A helix-borne tyrosine stands out at this site on the target, a DUF952 domain-containing protein from a Chloroflexota bacterium. The binder is a nanobody, and both chains are numbered sequentially. Every structure and outcome here comes from computational prediction, not measurement.

Target sequence: MADITYHGVPQPYWNALAPAEPYVPPDFEREGFIHCTDGSEAISIILTQYHKEDAGEWLVLSIDKSRIAAPVKYEDPAGIFPHVYGPLNRDAIVDVKPIGRASDGTFLLPG

Starting nanobody: QVQLQESGGGLVQPGGSLRLSCAASGTSGQPVLLGWYRQAPGKERELVASIIFRGTTKYAESVEGRFTISRDNVKNTLYLQMNSLKPEDTAMYYCRDEYKMSWGQGTQVTVSS

Predicted starting complex, target first:
Amino acid sequence: MADITYHGVPQPYWNALAPAEPYVPPDFEREGFIHCTDGSEAISIILTQYHKEDAGEWLVLSIDKSRIAAPVKYEDPAGIFPHVYGPLNRDAIVDVKPIGRASDGTFLLPG
Amino acid sequence: QVQLQESGGGLVQPGGSLRLSCAASGTSGQPVLLGWYRQAPGKERELVASIIFRGTTKYAESVEGRFTISRDNVKNTLYLQMNSLKPEDTAMYYCRDEYKMSWGQGTQVTVSS
Repeated sequence: MADITYHGVPQPYWNALAPAEPYVPPDFEREGFIHCTDGSEAISIILTQYHKEDAGEWLVLSIDKSRIAAPVKYEDPAGIFPHVYGPLNRDAIVDVKPIGRASDGTFLLPG
Repeated sequence: QVQLQESGGGLVQPGGSLRLSCAASGTSGQPVLLGWYRQAPGKERELVASIIFRGTTKYAESVEGRFTISRDNVKNTLYLQMNSLKPEDTAMYYCRDEYKMSWGQGTQVTVSS
């Protein structure tokens, strides 16, 4: 079984990236790592909590942790938020899907 | 930005109880994973308890059985019920949003006779 973690990104931001370049999220320069979340239910709750008010379409990246080239570190006490300390190699991204939203902006479980 | 504000600290005698609260703002609900930490003078900050959105909890060995972490999703508030307090529980207590890695300002707990 692949060992999957998830990352949300606005669709317009993703679509503007050069697909051959390693992925960095919009806040990467400020934070220095990529936020990831283990668990499909957890990623929808995370996006709702921090991005409910951010209008528009979002994508969820499914990331195979075994393929990540940059250092990965869990810094939370529950071991559910791996931090990727560097740009994310594209071959670690094994799926990219839209995430649905309720009319109030709540992010739904990934289908 | 998630903003965290702790309250409920104070001076209490050994064997007493306190209930700490952490109010979160700047989010549409309680963060997925919250933690209570403490820092005694001259020591490093240490995890006391954590809770995830489904209610699974983790406690430091030194407080297990005496402290209870809980959350009220209606009030967007994290609690730490501290019973059977001991002088070694004296510390500044902080709540933390583990996803954003952000801290509150802390609330002082002092246990002394």

Each design makes substitutions in the reference, the best nanobody so far, and is compared with it.

## Design 1

Q: Binder Tyr99, in CDR3, packs against target His35, Ile46, Tyr50 and Phe81, and its backbone hydrogen-bonds to His35. What does Y99Q do?

A: It comes out far behind in the prediction, with no reliable binding mode. Glutamine probably cannot replace a ring in this largely aromatic pocket.

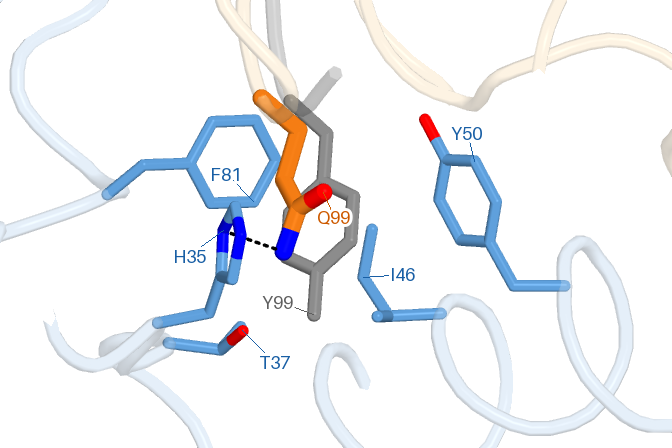
Y99Q near target His35, Ile46, Tyr50 and Phe81, with the old side chain gray, the new one orange and target residues blue. These views use one predicted model apiece and draw its polar contacts as dashes; the text goes by what most predictions agree on, which may be fewer bonds.

## Design 2

Q: Binder Glu98, in CDR3, rests against target Pro77. How does E98Y fare?

A: The substitution is computed to be strongly unfavorable. No dependable complex emerges, so crowding by the ring is only a possible explanation.

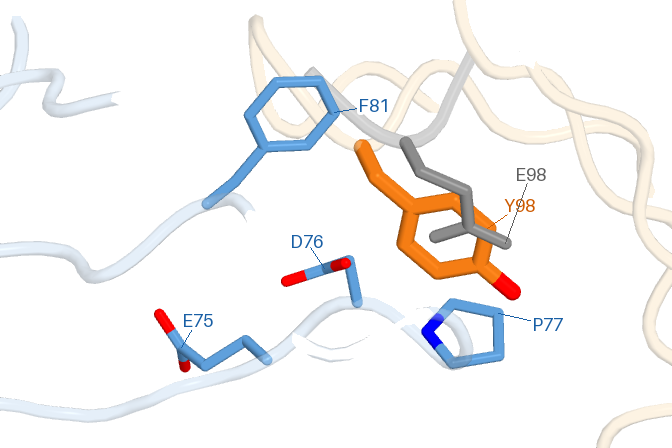
E98Y near target Asp76, Pro77 and Phe81.

## Design 3

Q: Binder Ser50 (CDR2) touches target Pro77, and binder Lys100 (CDR3) lies against target Tyr50. What follows from S50A+K100G?

A: The pair comes out behind in the prediction. Ala50 still meets Pro77, but Gly100 only grazes target His35 and Tyr50. Losing lysine's long aliphatic stem may matter, though neither substitution is isolated.

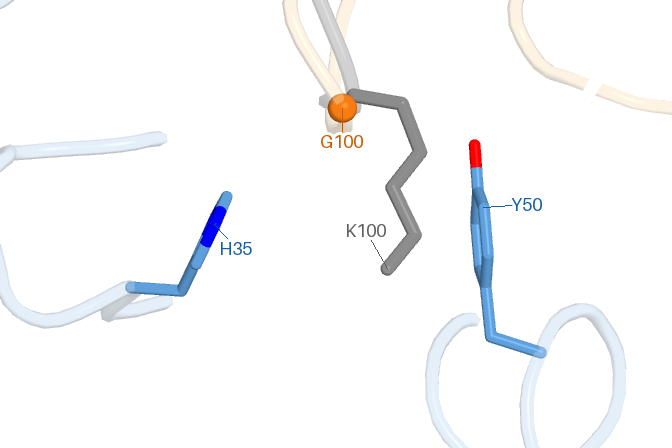
K100G with target His35 and Tyr50.

## Design 4

Q: Binder Lys58, in CDR2, hydrogen-bonds to the backbone of target Pro77. What about K58F?

A: The prediction puts it about level, and the reference stays. Phe58 packs against target Ala78, perhaps offsetting the lost bond.

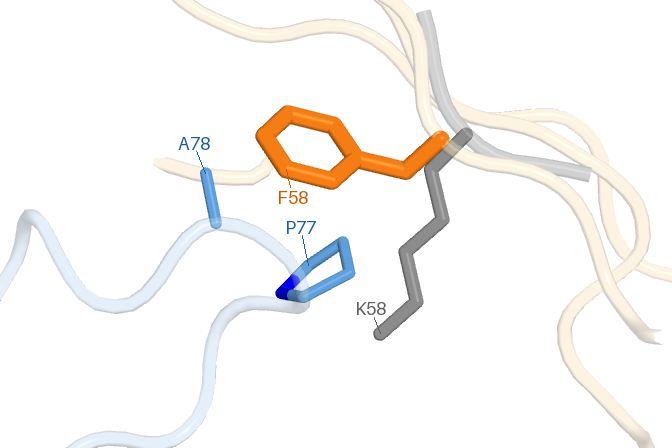
K58F beside target Pro77 and Ala78.

## Design 5

Q: Binder Thr27 (CDR1) hydrogen-bonds to the backbone of target Gln49, and binder Asp97 (CDR3) to target Tyr50. How does T27S+D97Y compare?

A: It falls far behind in the prediction, without a trustworthy placement. Serine keeps a hydroxyl, so trading a small carboxylate for a ring is the likelier, though unproven, cause.

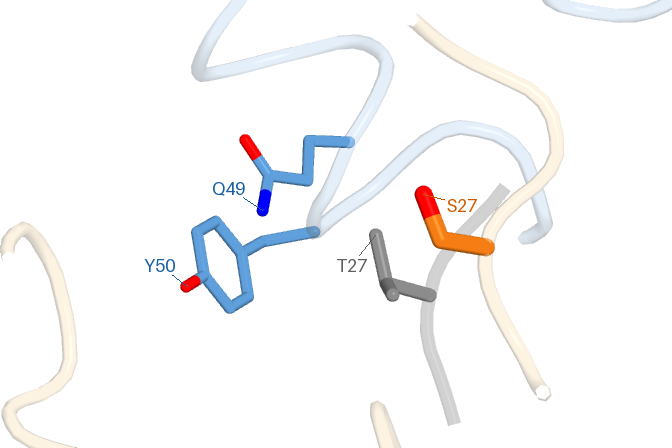
T27S near target Gln49 and Tyr50.

## Design 6

Q: Binder Ser28, in CDR1, shares a backbone hydrogen bond with target Gln49 and touches target Lys52. What does S28N bring?

A: It comes out ahead in the prediction and becomes the reference. Asn28 keeps those contacts, packs against target Thr48 and Gln49, and adds hydrogen bonds to the Gln49 backbone and target Glu53. Its longer amide probably reaches partners that serine cannot.

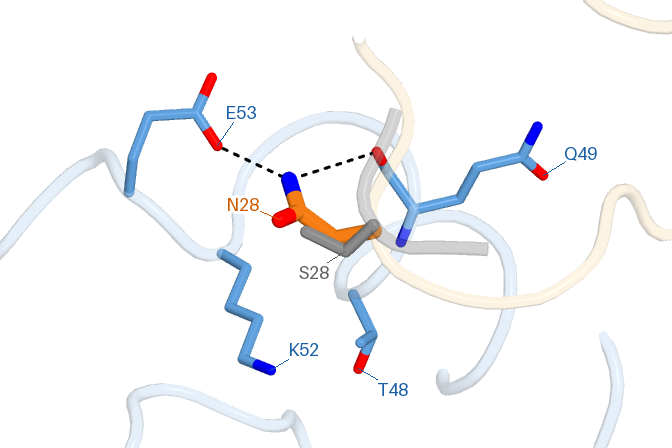
S28N among target Thr48, Gln49, Lys52 and Glu53.

## Design 7

Q: Binder Gly29, in CDR1, just brushes target Gln49. What is the effect of G29N?

A: The computed effect is strongly unfavorable. Asn29 hydrogen-bonds to the backbone of target Thr48 and packs against Gln49, but binder Asn28 loses its hold on Gln49. Glycine's flexibility may be what positions its neighbor.

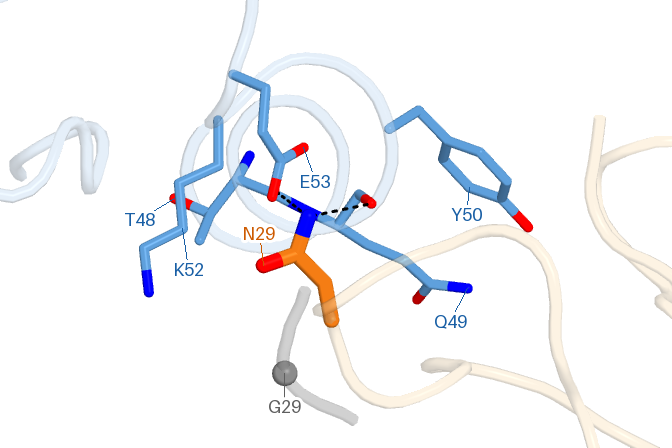
G29N near target Thr48, Gln49 and Lys52.

## Design 8

Q: In CDR2, binder Ser50 touches target Pro77, while binder Phe53 covers target Glu41, Ala42 and Ile45. Where does S50K+F53M land?

A: Far behind in the prediction, with no convincing arrangement. Either a long, charged side chain beside Pro77 or the loss of the ring could be responsible.

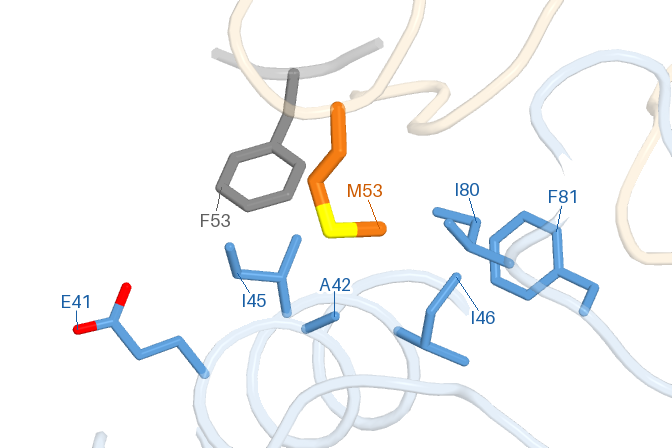
F53M near target Glu41, Ala42 and Ile45.

## Design 9

Q: Binder Ser50 meets target Pro77, and binder Ile52, also in CDR2, meets target Ile80. How does S50L+I52V do?

A: This pair is computed to be unfavorable. Leu50 reaches target Pro77 and Ala78, but Val52 makes no lasting contact, and binder Leu33 and Lys58 lose Pro77. Leucine may displace its neighbors, or valine may be too short.

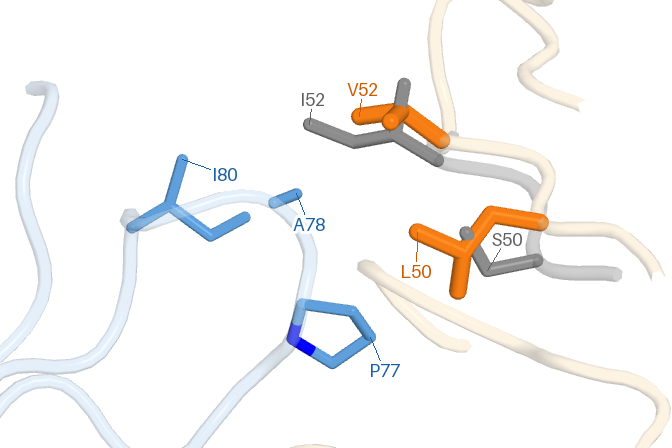
S50L+I52V beside target Pro77, Ala78 and Ile80.

## Design 10

Q: Binder Glu98 packs against target Pro77, and binder Lys100 against target Tyr50. What comes of E98F+K100L?

A: The design comes out far behind in the prediction. Phe98 touches target Asp76, Pro77 and Phe81, and Leu100 keeps Tyr50. These contacts do not explain the drop, although E98Y also suggests that rings suit position 98 poorly.

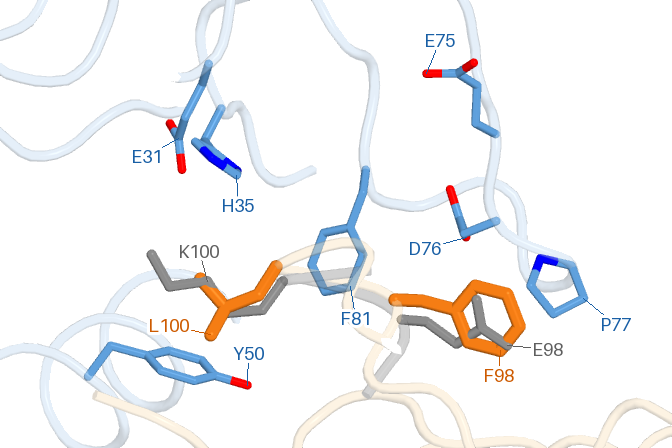
E98F+K100L with target Tyr50, Asp76, Pro77 and Phe81.

## Design 11

Q: Binder Arg54, in CDR2, forms a salt bridge with target Glu41. What does R54H do?

A: The computed result is about even, leaving the reference in place. His54 makes no consistent target contact, which suggests that the salt bridge contributes little.

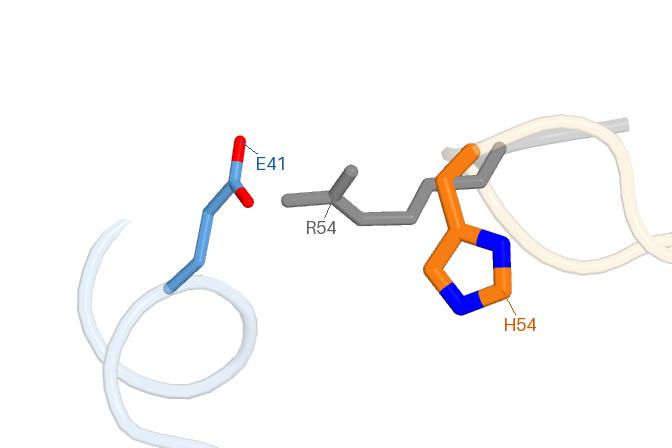
R54H near target Glu41.

## Design 12

Q: Binder Asp97 hydrogen-bonds to target Tyr50, and binder Glu98 touches target Pro77. How does D97K+E98L compare?

A: It is computed to be strongly unfavorable and finds no reliable orientation. Both acidic side chains disappear and one charge is reversed, possibly unsettling CDR3, but their separate effects are unknown.

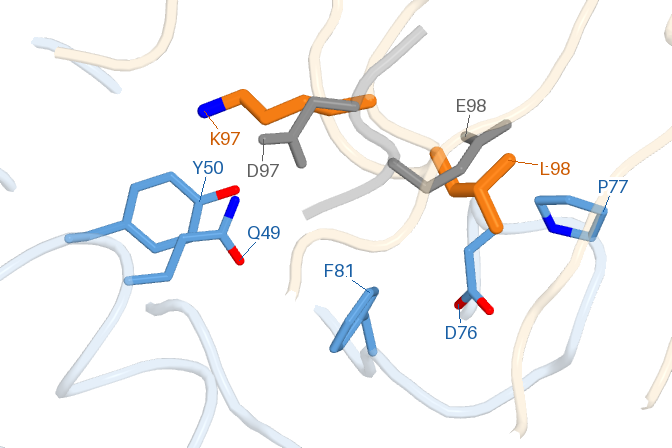
D97K+E98L laid onto the earlier design's pose, near target Gln49, Tyr50 and Pro77.

## Design 13

Q: Binder Gln30, in CDR1, only skims target Ile45 and Gln49 in this reference, and binder Phe53 covers target Glu41, Ala42 and Ile45. What about Q30M+F53Y?

A: The pair comes out ahead in the prediction, and both are carried forward. The Met30 backbone hydrogen-bonds to Gln49, while Tyr53 keeps the ring's packing and hydrogen-bonds to Glu41. A hydroxyl plausibly suits that carboxylate, but neither substitution can take sole credit.

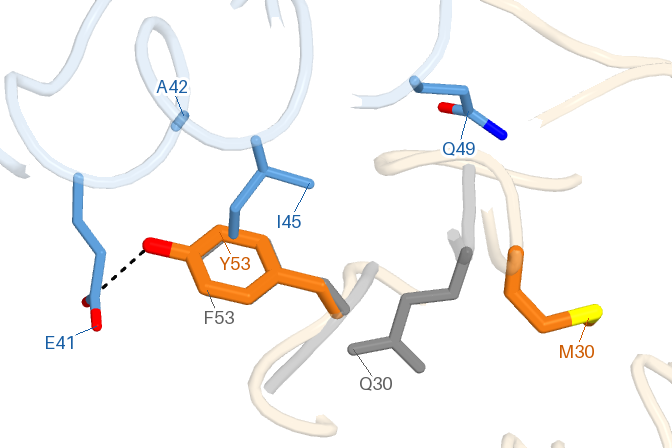
Q30M+F53Y with target Glu41, Ala42, Ile45 and Gln49.

## Design 14

Q: Binder Pro31, in CDR1, lies against target Gln49. How does P31L fare?

A: It is computed to be favorable and gives the new reference. Leu31 still touches Gln49, binder Asn28 gains a backbone hydrogen bond to it, and binder Met30 reaches target Ile45. Some contacts with target Thr48 and Tyr50 lapse. Removing proline's constraint may let the loop settle better.

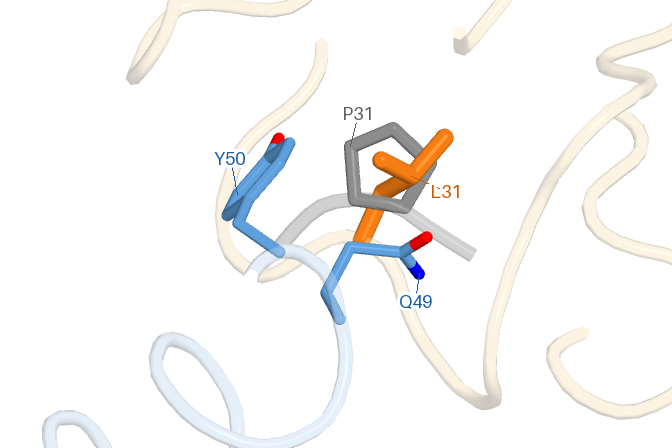
P31L beside target Gln49 and Tyr50.

## Design 15

Q: Binder Met30 packs against target Ile45 and bonds through its backbone to target Gln49, while binder Ser50 touches target Pro77. What follows from M30F+S50N?

A: The prediction places it far behind. Phe30 keeps Ile45 but loses the bond, Asn50 scarcely reaches Pro77, and binder Tyr53 loses its hydrogen bond to target Glu41. Either larger side chain could be shifting the fit.

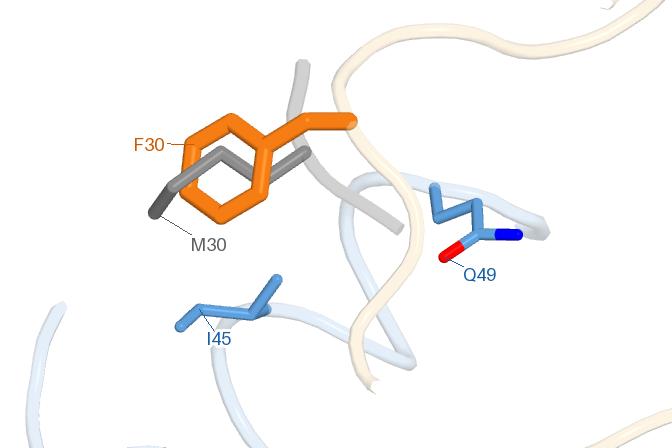
M30F near target Ile45 and Gln49.

## Design 16

Q: Binder Val32, in CDR1, sits against target Ile45, Ile46 and Phe81. What does V32F do?

A: It is computed to be strongly unfavorable. Phe32 adds target Ala42 and Ile80 and a backbone bond to target Gln49, yet binder Asn28 and Gly29 lose their backbone bonds to Gln49. The ring probably pushes the loop out of position.

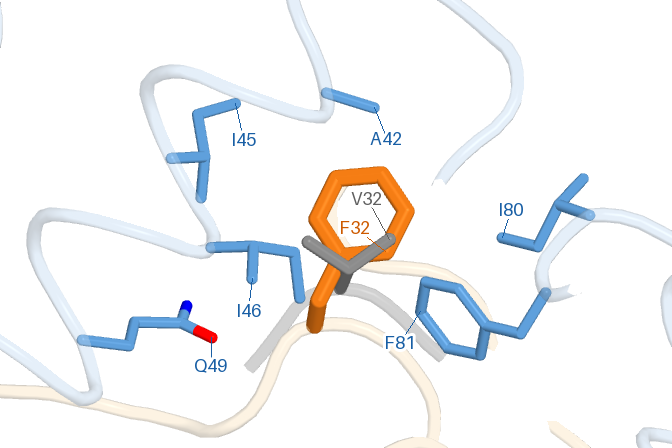
V32F among target Ala42, Ile45, Ile46, Gln49, Ile80 and Phe81.

## Design 17

Q: Binder Ile52 now touches target Ala78, and binder Tyr99 packs against target His35, Ile46, Tyr50 and Phe81. Where does I52Y+Y99N land?

A: It comes out far behind in the prediction. Tyr52 meets target Ile80, while Asn99 hydrogen-bonds to Tyr50 but loses His35. Binder residues 28 to 30 lose backbone bonds to target Gln49. Given Y99Q, the missing ring is the leading suspect.

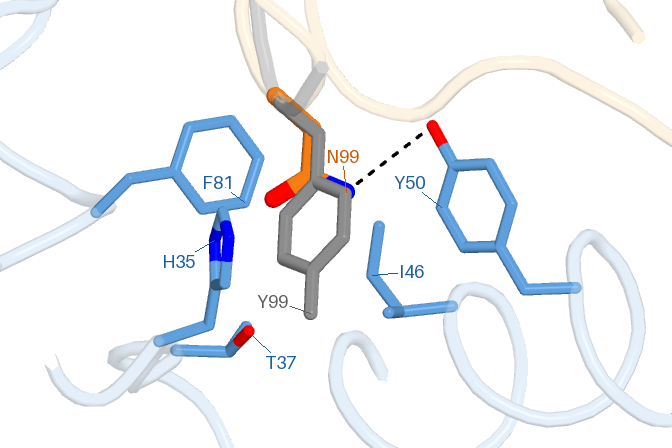
Y99N, from I52Y+Y99N, among target His35, Ile46, Tyr50 and Phe81.

## Design 18

Q: With binder Tyr99 set against target His35, Ile46, Tyr50 and Phe81, what does Y99N do alone?

A: It too is computed to be strongly unfavorable. Asn99 again bonds to Tyr50 and loses His35, and the same CDR1 bonds to target Gln49 vanish. This substitution suffices for a large drop, suggesting that the ring supports the wider interface.

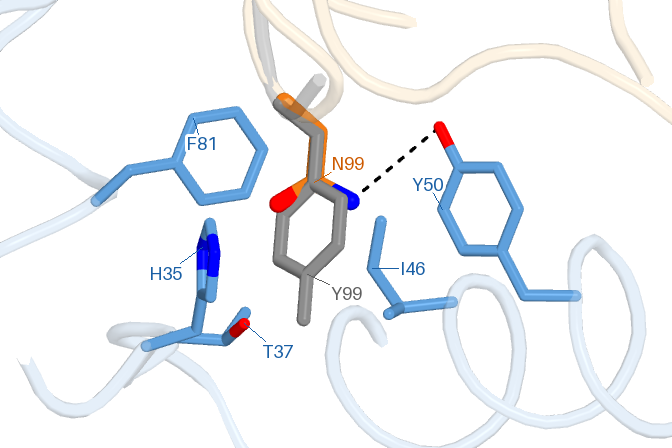
Y99N alone, among target His35, Ile46, Tyr50 and Phe81.

## What this target wants

The best nanobody is design 14, carrying S28N+Q30M+P31L+F53Y. It comes out far ahead of the start in the prediction, with a confidently modelled interface.

Final nanobody: QVQLQESGGGLVQPGGSLRLSCAASGTNGMLVLLGWYRQAPGKERELVASIIYRGTTKYAESVEGRFTISRDNVKNTLYLQMNSLKPEDTAMYYCRDEYKMSWGQGTQVTVSS

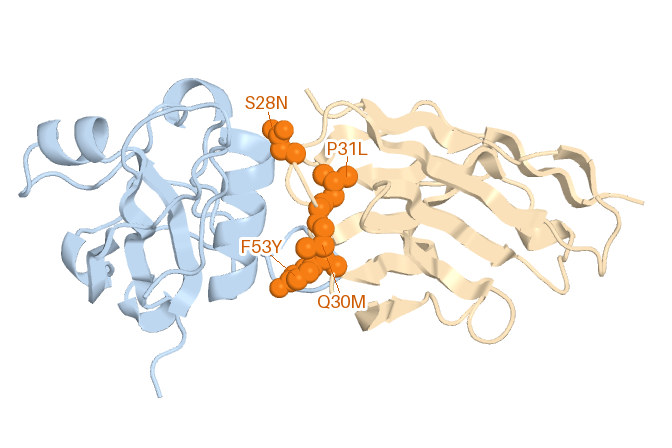
The final complex, with the target pale blue, the binder pale orange and side chains that differ from the start as orange spheres.

The predictions favor an aromatic binder Tyr99 among target His35, Ile46, Tyr50 and Phe81, and a CDR1 whose backbone bonds to target Gln49. That loop does best with an amide at 28, glycine at 29, leucine at 31 and compact valine at 32. Binder Met30 and Tyr53 are favored as a pair, offering nonpolar packing at target Ile45 and a hydroxyl for target Glu41.

They also favor keeping binder Glu98 and, on evidence from paired substitutions only, Asp97, Ser50 and Lys100. Binder positions 54 and 58 appear more tolerant. The substitutions to avoid are amides at 29 or 99 and rings at 32 or 98: extra local contacts are computed to be a poor trade when CDR1 loosens its hold on target Gln49.